# A nanobody against ribosomal protein uL18

The surface that this nanobody covered was a mostly helical face of uL18, a large ribosomal subunit protein from Silvanigrellales. All the structures and effects that follow came from computation, so they are plausible predictions that no experiment has checked.

The target sequence: MYRLINRKRIRQLRKMRFWRRRSSDLTKPRLCIFKSNRHIQAQVIDDVKGIVVACASSIEADMKSTGLRGKTMALKVGSLVAERAKNAGVSSVVFDRNGFTYHGRVQVLADSAREAGLQF

The starting nanobody: QVQLVESGGRLVQTGGSLRLSCAASGDTSSIFAMGWFRQAPGKEREFVAAILWKTGNTYYADSVAGRFTISRDNAKNTVALQMNSLKPEDTAIYYCAAIVLGKGPSFTVYWGQGTQVTVSS

Modelled complex:
Amino acid sequence: MYRLINRKRIRQLRKMRFWRRRSSDLTKPRLCIFKSNRHIQAQVIDDVKGIVVACASSIEADMKSTGLRGKTMALKVGSLVAERAKNAGVSSVVFDRNGFTYHGRVQVLADSAREAGLQF
Amino acid sequence: QVQLVESGGRLVQTGGSLRLSCAASGDTSSIFAMGWFRQAPGKEREFVAAILWKTGNTYYADSVAGRFTISRDNAKNTVALQMNSLKPEDTAIYYCAAIVLGKGPSFTVYWGQGTQVTVSS
């Protein structure tokens, strides 16, 4: 319990720091990460229009059927969200870690999206 | 189609080192990532390490981080797994894998036939 509470506070502070920096370029969509112990999702969000341009998630039926877990699932989610973003006309984004640290599954997802051609 | 051939598996003592190699041939232009998986007796196949083909970024399972290193050889169609500080629990058949992305969620994983690594106590 104590460790979980400290992590939520630290994550909230990182989220606030992101939004302070973001005010300089709101026209670029952001690649935003959502994760839990078992699942990971990425969204490309246009903050000016308030819409999700592209999304990929480990909970999609076709993704669940792969049997991929952990970092290998994050690799696939990252490549998929990049493909979907490019199909929607978005090739350049700002990476929003959503308060998570840049390592593990978050790092794999981001690097995979970049490998698939999304610029950030 | 991609063909993968592993080599280098053998018996080693605890604390020892071993280098596995995997050569890819065929339609290799579409490879997105290569990596290693392993399967111990009575267990499911598990991820060990991966390298992204274009950028060269590397990733490891927690159980091998700091001990194993994945790299590409100078011939771009070959990957290697340097395994240091080997433990008996590293005993498994090691499979090379190549990941080729299809459209949308689809992807293809090409597998090698496996190479046996045995770590004696």

Residues are numbered sequentially along each chain, not by an antibody scheme. Every substitution was in the nanobody, and each mutant was built on and compared with the working design, the best one so far.

## F32V/T55P

Phe32 in CDR1 lay against the target's Leu75, Ser79, Ser112, Glu115 and Ala116, while Thr55 in CDR2 hydrogen-bonded to Glu115. F32V/T55P was predicted to be highly unfavorable for binding. No reliable pose emerged. Valine may have underfilled the site, or proline, lacking an amide hydrogen, may have disrupted backbone bonding.

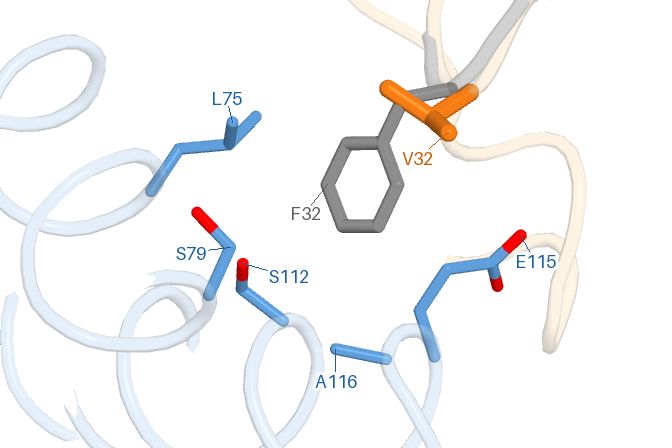
F32V overlaid on the earlier pose near target Leu75 and Glu115, with the old side chain gray, the new one orange and target residues blue. The close-ups each come from a single predicted structure, whose polar contacts are dashed; a bond that most other predictions lack is treated as absent in the text.

## A33I/G104M/F107Y

Ala33 in CDR1 grazed the target's Leu75. In CDR3, Gly104's backbone bonded to target Lys76 and Glu83, and Phe107 rested on Thr66, Leu68 and Lys76. A33I/G104M/F107Y appeared to impair predicted binding severely. The nanobody could not be placed with confidence, perhaps because all three substitutions added bulk.

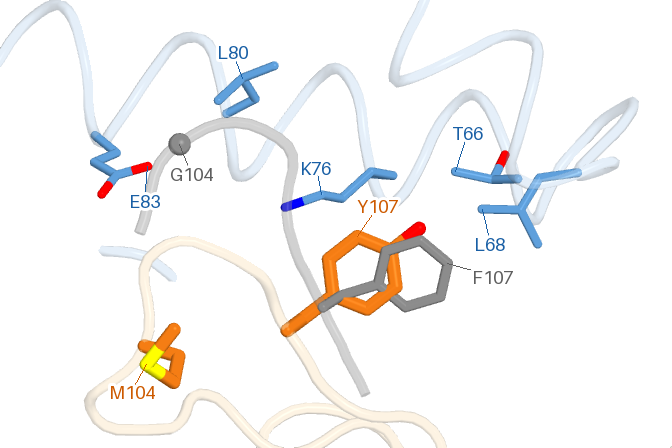
F107Y and G104M overlaid on the earlier pose near target Leu68, Lys76 and Glu83.

## L52V/P105E/S106A

Leu52 in CDR2 touched the target's Leu75, Asp111 and Glu115. In CDR3, Pro105 met target Asp62 and Leu80, and Ser106's backbone bonded to Lys76. For the L52V/P105E/S106A mutant, predicted affinity declined sharply. Its pose was uncertain, leaving no contacts to explain why.

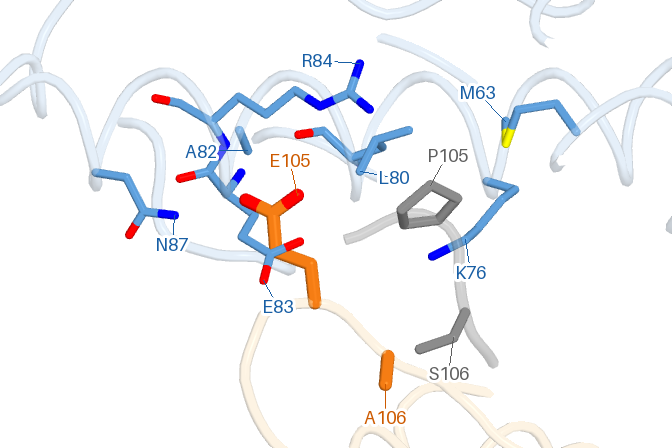
P105E and S106A overlaid on the earlier pose near target Lys76, Leu80 and Glu83.

## P105G

Next, Pro105 alone changed, removing the ring that met target Asp62 and Leu80. P105G was predicted to be highly favorable for binding and entered the working design. Glycine only brushed the target's Leu80 and Glu83, while Phe32 lost target Leu75 and Gly104 its bond to Glu83. These losses did not explain the gain; perhaps a more flexible CDR3 settled more easily.

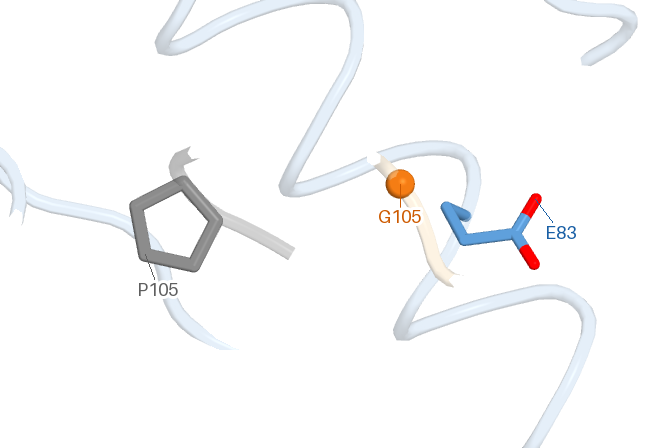
P105G near target Glu83, with the old binder overlaid on the new pose.

## F32H/T55R/I99Y

Phe32 lay on the target's Ser79, Ser112, Glu115 and Ala116, Thr55 bonded to Glu115, and Ile99 in CDR3 scarcely reached Leu75. F32H/T55R/I99Y appeared to leave predicted binding about unchanged and was set aside. His32 added a hydrogen bond to target Ser112, and Tyr99 covered Thr72 and Leu75. Arg55 kept the backbone bond to Glu115 but approached the target's like-charged Arg114, so gains and costs may have cancelled.

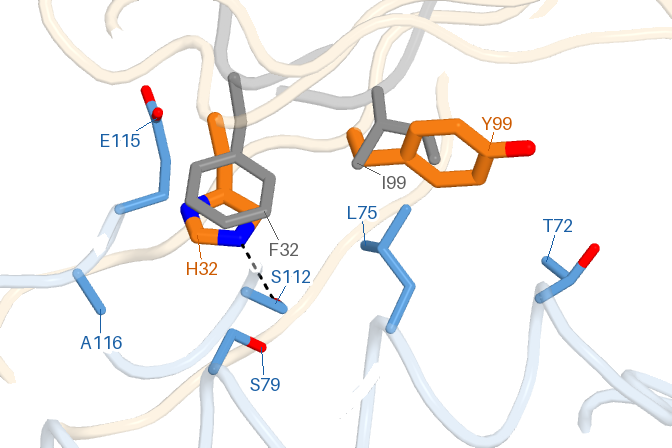
F32H and I99Y near target Thr72, Leu75 and Ser112.

## T55R/I99Y/F107G

Again Thr55 started on target Glu115 and Ile99 at the edge of Leu75, while Phe107 contacted Leu68, Leu75 and Lys76. For the T55R/I99Y/F107G mutant, predicted affinity improved, and all three were carried forward. Arg55 lay along target Arg114 and Glu115, and Tyr99 covered Leu75 and Lys76 and hydrogen-bonded to Ser79. Gly107 made little contact. Removing its ring may have made room for the tyrosine, though restoring Phe32 also distinguished this mutant from the previous one.

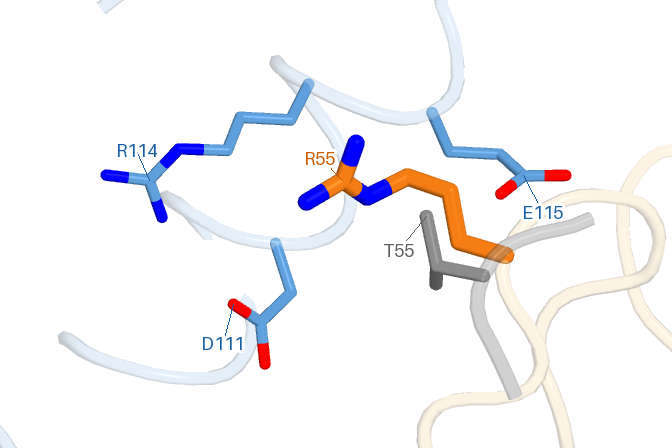
T55R near target Asp111, Arg114 and Glu115.

## R55N

Arg55 leaned on the target's Arg114 and Glu115, bonding to the latter through its backbone. R55N was predicted to be very unfavorable for binding. No dependable pose was found, despite the removal of a like-charge pairing. Length alone was an unlikely reason, since threonine had served here earlier.

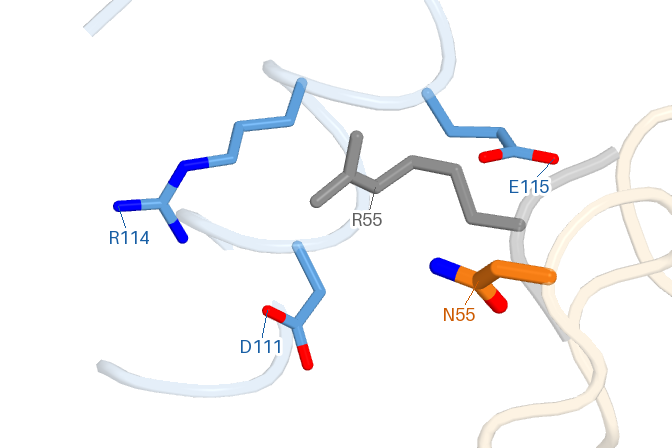
R55N near target Asp111, Arg114 and Glu115.

## L52I/R55S/G104F

Leu52 sat among the target's Leu75, Asp111 and Glu115, Arg55 against Arg114 and Glu115, and Gly104 just touched Leu80, Glu83 and Asn87. L52I/R55S/G104F appeared to impair predicted binding greatly. The pose was unresolved. Isoleucine's branching near the backbone may have fitted poorly, but any of the three could have been responsible.

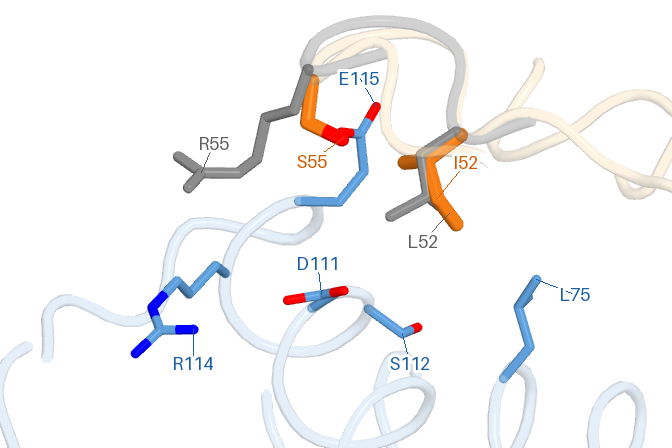
L52I and R55S overlaid on the earlier pose near target Leu75, Arg114 and Glu115.

## G102Y/V109D

Neither Gly102 nor Val109, both in CDR3, had lasting contact with the target. For the G102Y/V109D mutant, predicted affinity improved, and it became the working design. Asp109 formed a salt bridge with target Lys76, Tyr102 grazed Glu83, and the nanobody's Leu101 settled onto Ser79 and Glu83. The charge pair was the likeliest reason, although neither substitution was tested alone.

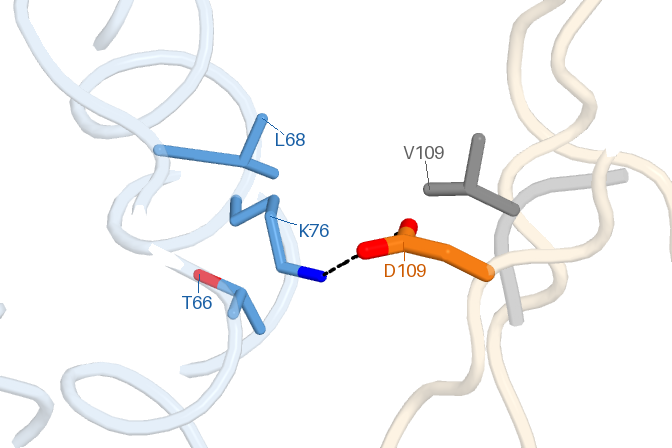
V109D near target Thr66, Leu68 and Lys76.

## L52V/D109R

Leu52 rested on the target's Leu75, Asp111 and Glu115, and Asp109 paired with Lys76. L52V/D109R was predicted to be strongly unfavorable for binding. No convincing complex formed. Arginine would have faced a like charge in Lys76, and valine may have fallen short of Leu75.

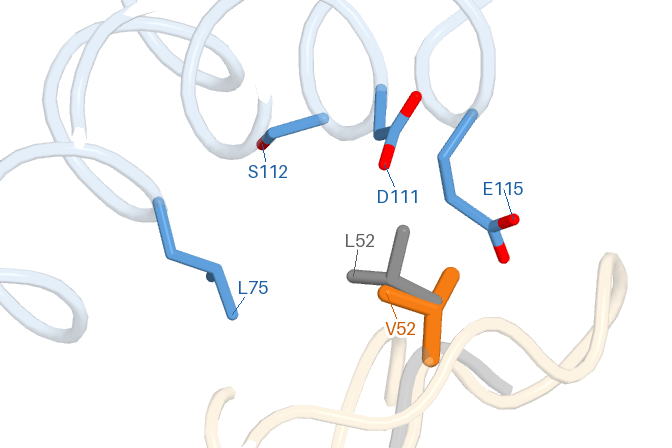
L52V overlaid on the earlier pose near target Leu75, Asp111 and Glu115.

## W53N/Y99D

Trp53 in CDR2 bonded through its backbone to target Glu115, and Tyr99 spanned Leu75, Lys76 and Ser79. W53N/Y99D appeared to impair predicted binding heavily. Asn53 kept its bond and Asp99 formed a salt bridge with target Lys76, but the ring's packing vanished, as did backbone bonds from Lys103 and Gly105 to target Asn87 and Arg84. The added charge pair apparently could not compensate.

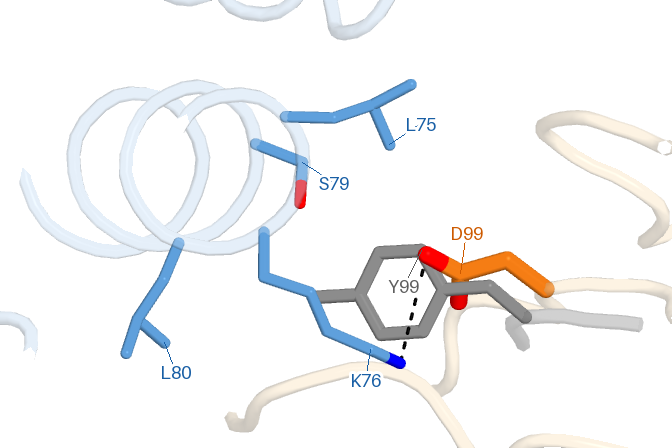
Y99D near target Leu75, Lys76 and Ser79.

## Y99T/G104T

Tyr99 covered the target's Leu75, Lys76 and Ser79, while Gly104 skimmed Asn87. For the Y99T/G104T mutant, predicted affinity declined. Thr99 hardly reached target Lys76, and Thr104 made no stable contact. CDR3 traded its backbone bonds to target Arg84 and Asn87 for bonds to Lys76, suggesting that the loop had rearranged.

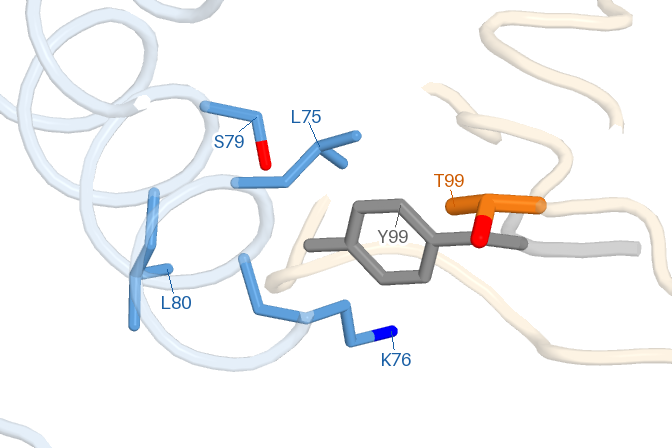
Y99T near target Leu75, Lys76 and Ser79.

## Y99H

Here Tyr99 alone changed, with its packing on target Leu75, Lys76 and Ser79 and its hydrogen bond to Ser79. Y99H was predicted to be roughly neutral for binding, and tyrosine stayed. Histidine lost Leu75 but kept the Lys76 contact and the Ser79 bond, which suggested that a smaller polar ring could do the essential work.

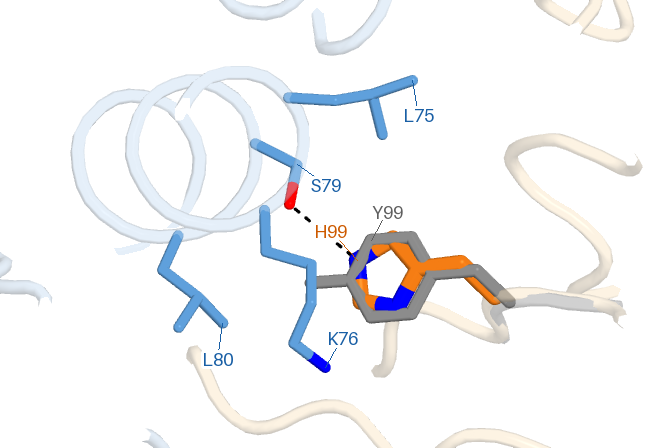
Y99H near target Leu75, Lys76 and Ser79.

## F32L/A33L

Phe32 bridged the target's Leu75, Ser79, Ser112, Glu115 and Ala116, and Ala33 touched Leu75. F32L/A33L appeared to impair predicted binding. Leu33 still met target Leu75, but Leu32 lost both it and Ser112. The nanobody's Leu52 and Tyr99 also left Leu75, although Tyr59 gained it, so the leucines probably disturbed a closely fitted cluster.

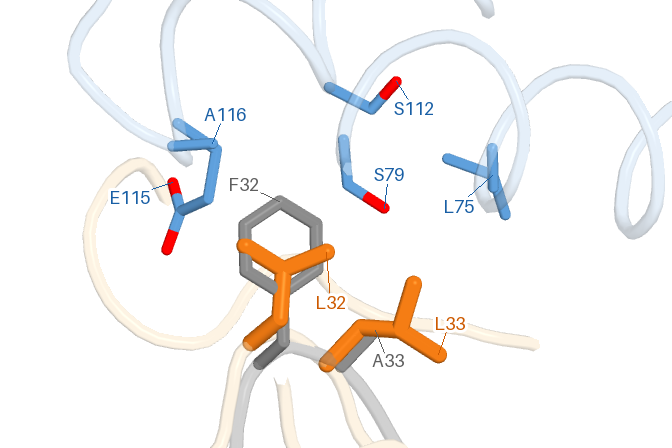
F32L and A33L near target Leu75, Ser112 and Glu115.

## K54R

Lys54 in CDR2 lay against target Glu115 and hydrogen-bonded to it. For the K54R mutant, predicted affinity held about steady, and lysine was retained. Arginine made the same contacts, so either long, basic side chain seemed to suit.

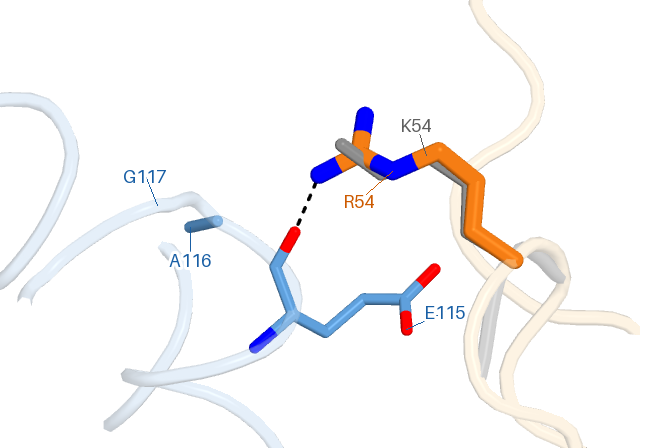
K54R near target Glu115, Ala116 and Gly117.

## L52F/Y59W/Y99Q

Leu52 met the target's Leu75, Asp111 and Glu115, Tyr59 in CDR2 touched Val108 and bonded to Asp111, and Tyr99 spanned Leu75, Lys76 and Ser79. L52F/Y59W/Y99Q was predicted to be very unfavorable for binding. Phe52 added target Ser112 and Trp59 reached Lys71 and Leu75, but Gln99 kept only Lys76. Losing the hydrogen bonds to Asp111 and Ser79, plus framework Phe37's hold on target Leu68 and Thr72, probably outweighed the new packing.

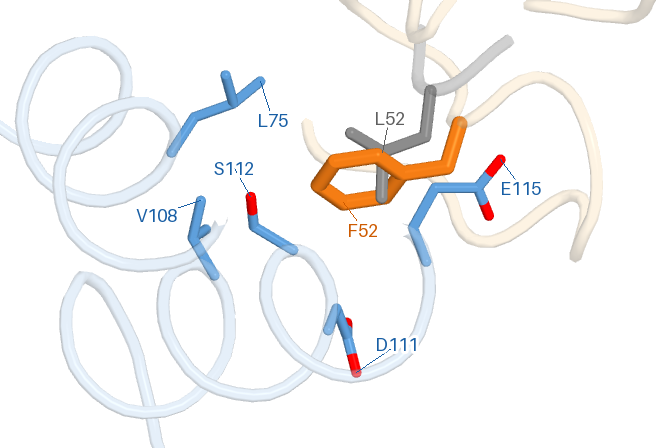
L52F near target Leu75, Asp111 and Ser112.

## R55D/G105L/D109E

Arg55 lay on the target's Arg114 and Glu115, Gly105's backbone bonded to Arg84, and Asp109 paired with Lys76. R55D/G105L/D109E appeared to impair predicted binding severely. The pose shifted. Glu109 preserved the salt bridge, but Asp55 brought a like charge close to target Glu115 and Leu105 lost Arg84, making those two the likelier causes.

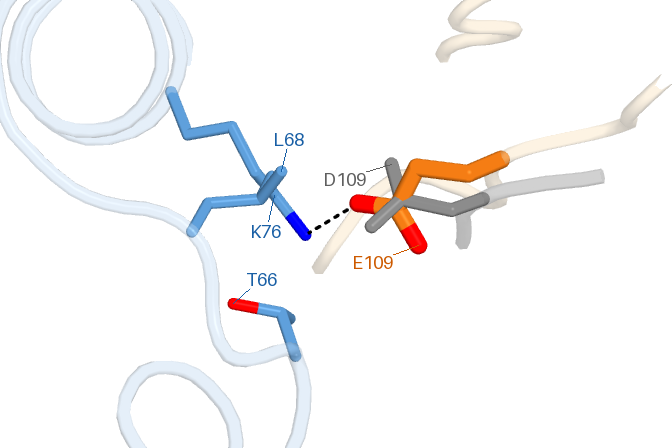
D109E near target Thr66, Leu68 and Lys76.

## L52Y/Y99D/D109I

Leu52 contacted the target's Leu75, Asp111 and Glu115, Tyr99 covered Leu75, Lys76 and Ser79, and Asp109 held Lys76. For the L52Y/Y99D/D109I mutant, predicted affinity fell steeply. Tyr52 bonded to the backbone of target Ser112, Asp99 took over the Lys76 salt bridge, and Ile109 touched Thr66 and Leu68. Losing the ring at 99 and Trp53's bond to target Glu115 may have cost more than these contacts returned.

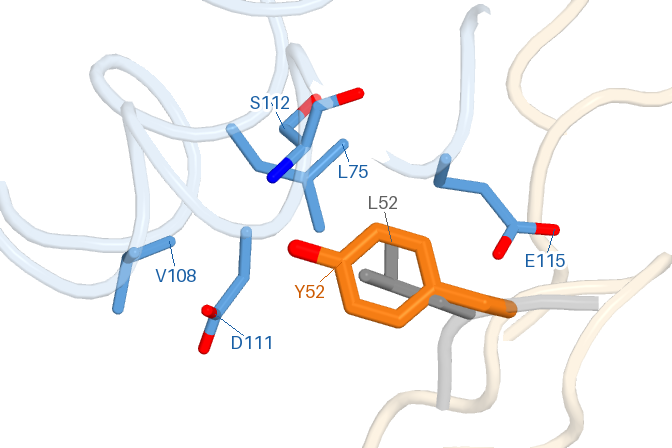
L52Y near target Leu75, Ser112 and Glu115.

## What this target wants

The best design carried T55R/I99Y/G102Y/P105G/F107G/V109D. It had a confidently modelled interface and was predicted to bind far better than the starting nanobody.

Its sequence: QVQLVESGGRLVQTGGSLRLSCAASGDTSSIFAMGWFRQAPGKEREFVAAILWKRGNTYYADSVAGRFTISRDNAKNTVALQMNSLKPEDTAIYYCAAYVLYKGGSGTDYWGQGTQVTVSS

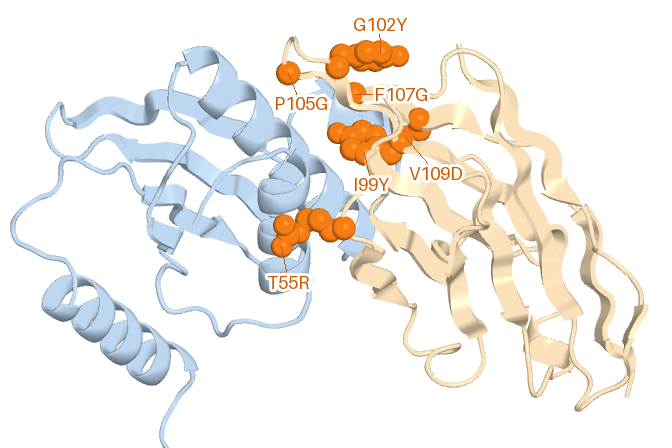
The final complex, with the target pale blue, the nanobody pale orange and the substituted side chains as orange spheres.

The predictions favored a hydrophobic cluster of nanobody Phe32, Ala33 and Leu52 around target Leu75, with framework Phe37 and Phe47 on the target's Thr72. In CDR2, they favored backbone bonds from positions 53 to 55 to target Glu115, lysine or arginine at 54, arginine at 55, and Tyr59 bonded to target Asp111. In CDR3, they favored tyrosine or histidine at 99 bonding to target Ser79, an acid at 109 facing target Lys76, and glycine at 105, the only substitution that gave a predicted gain on its own.

The predictions argued against asparagine at 55 and, less firmly because these came in combinations, against replacing Leu52 or Gly104, enlarging Ala33, removing the ring at 32 or 99, or placing like charges opposite the target's Lys76 and Glu115.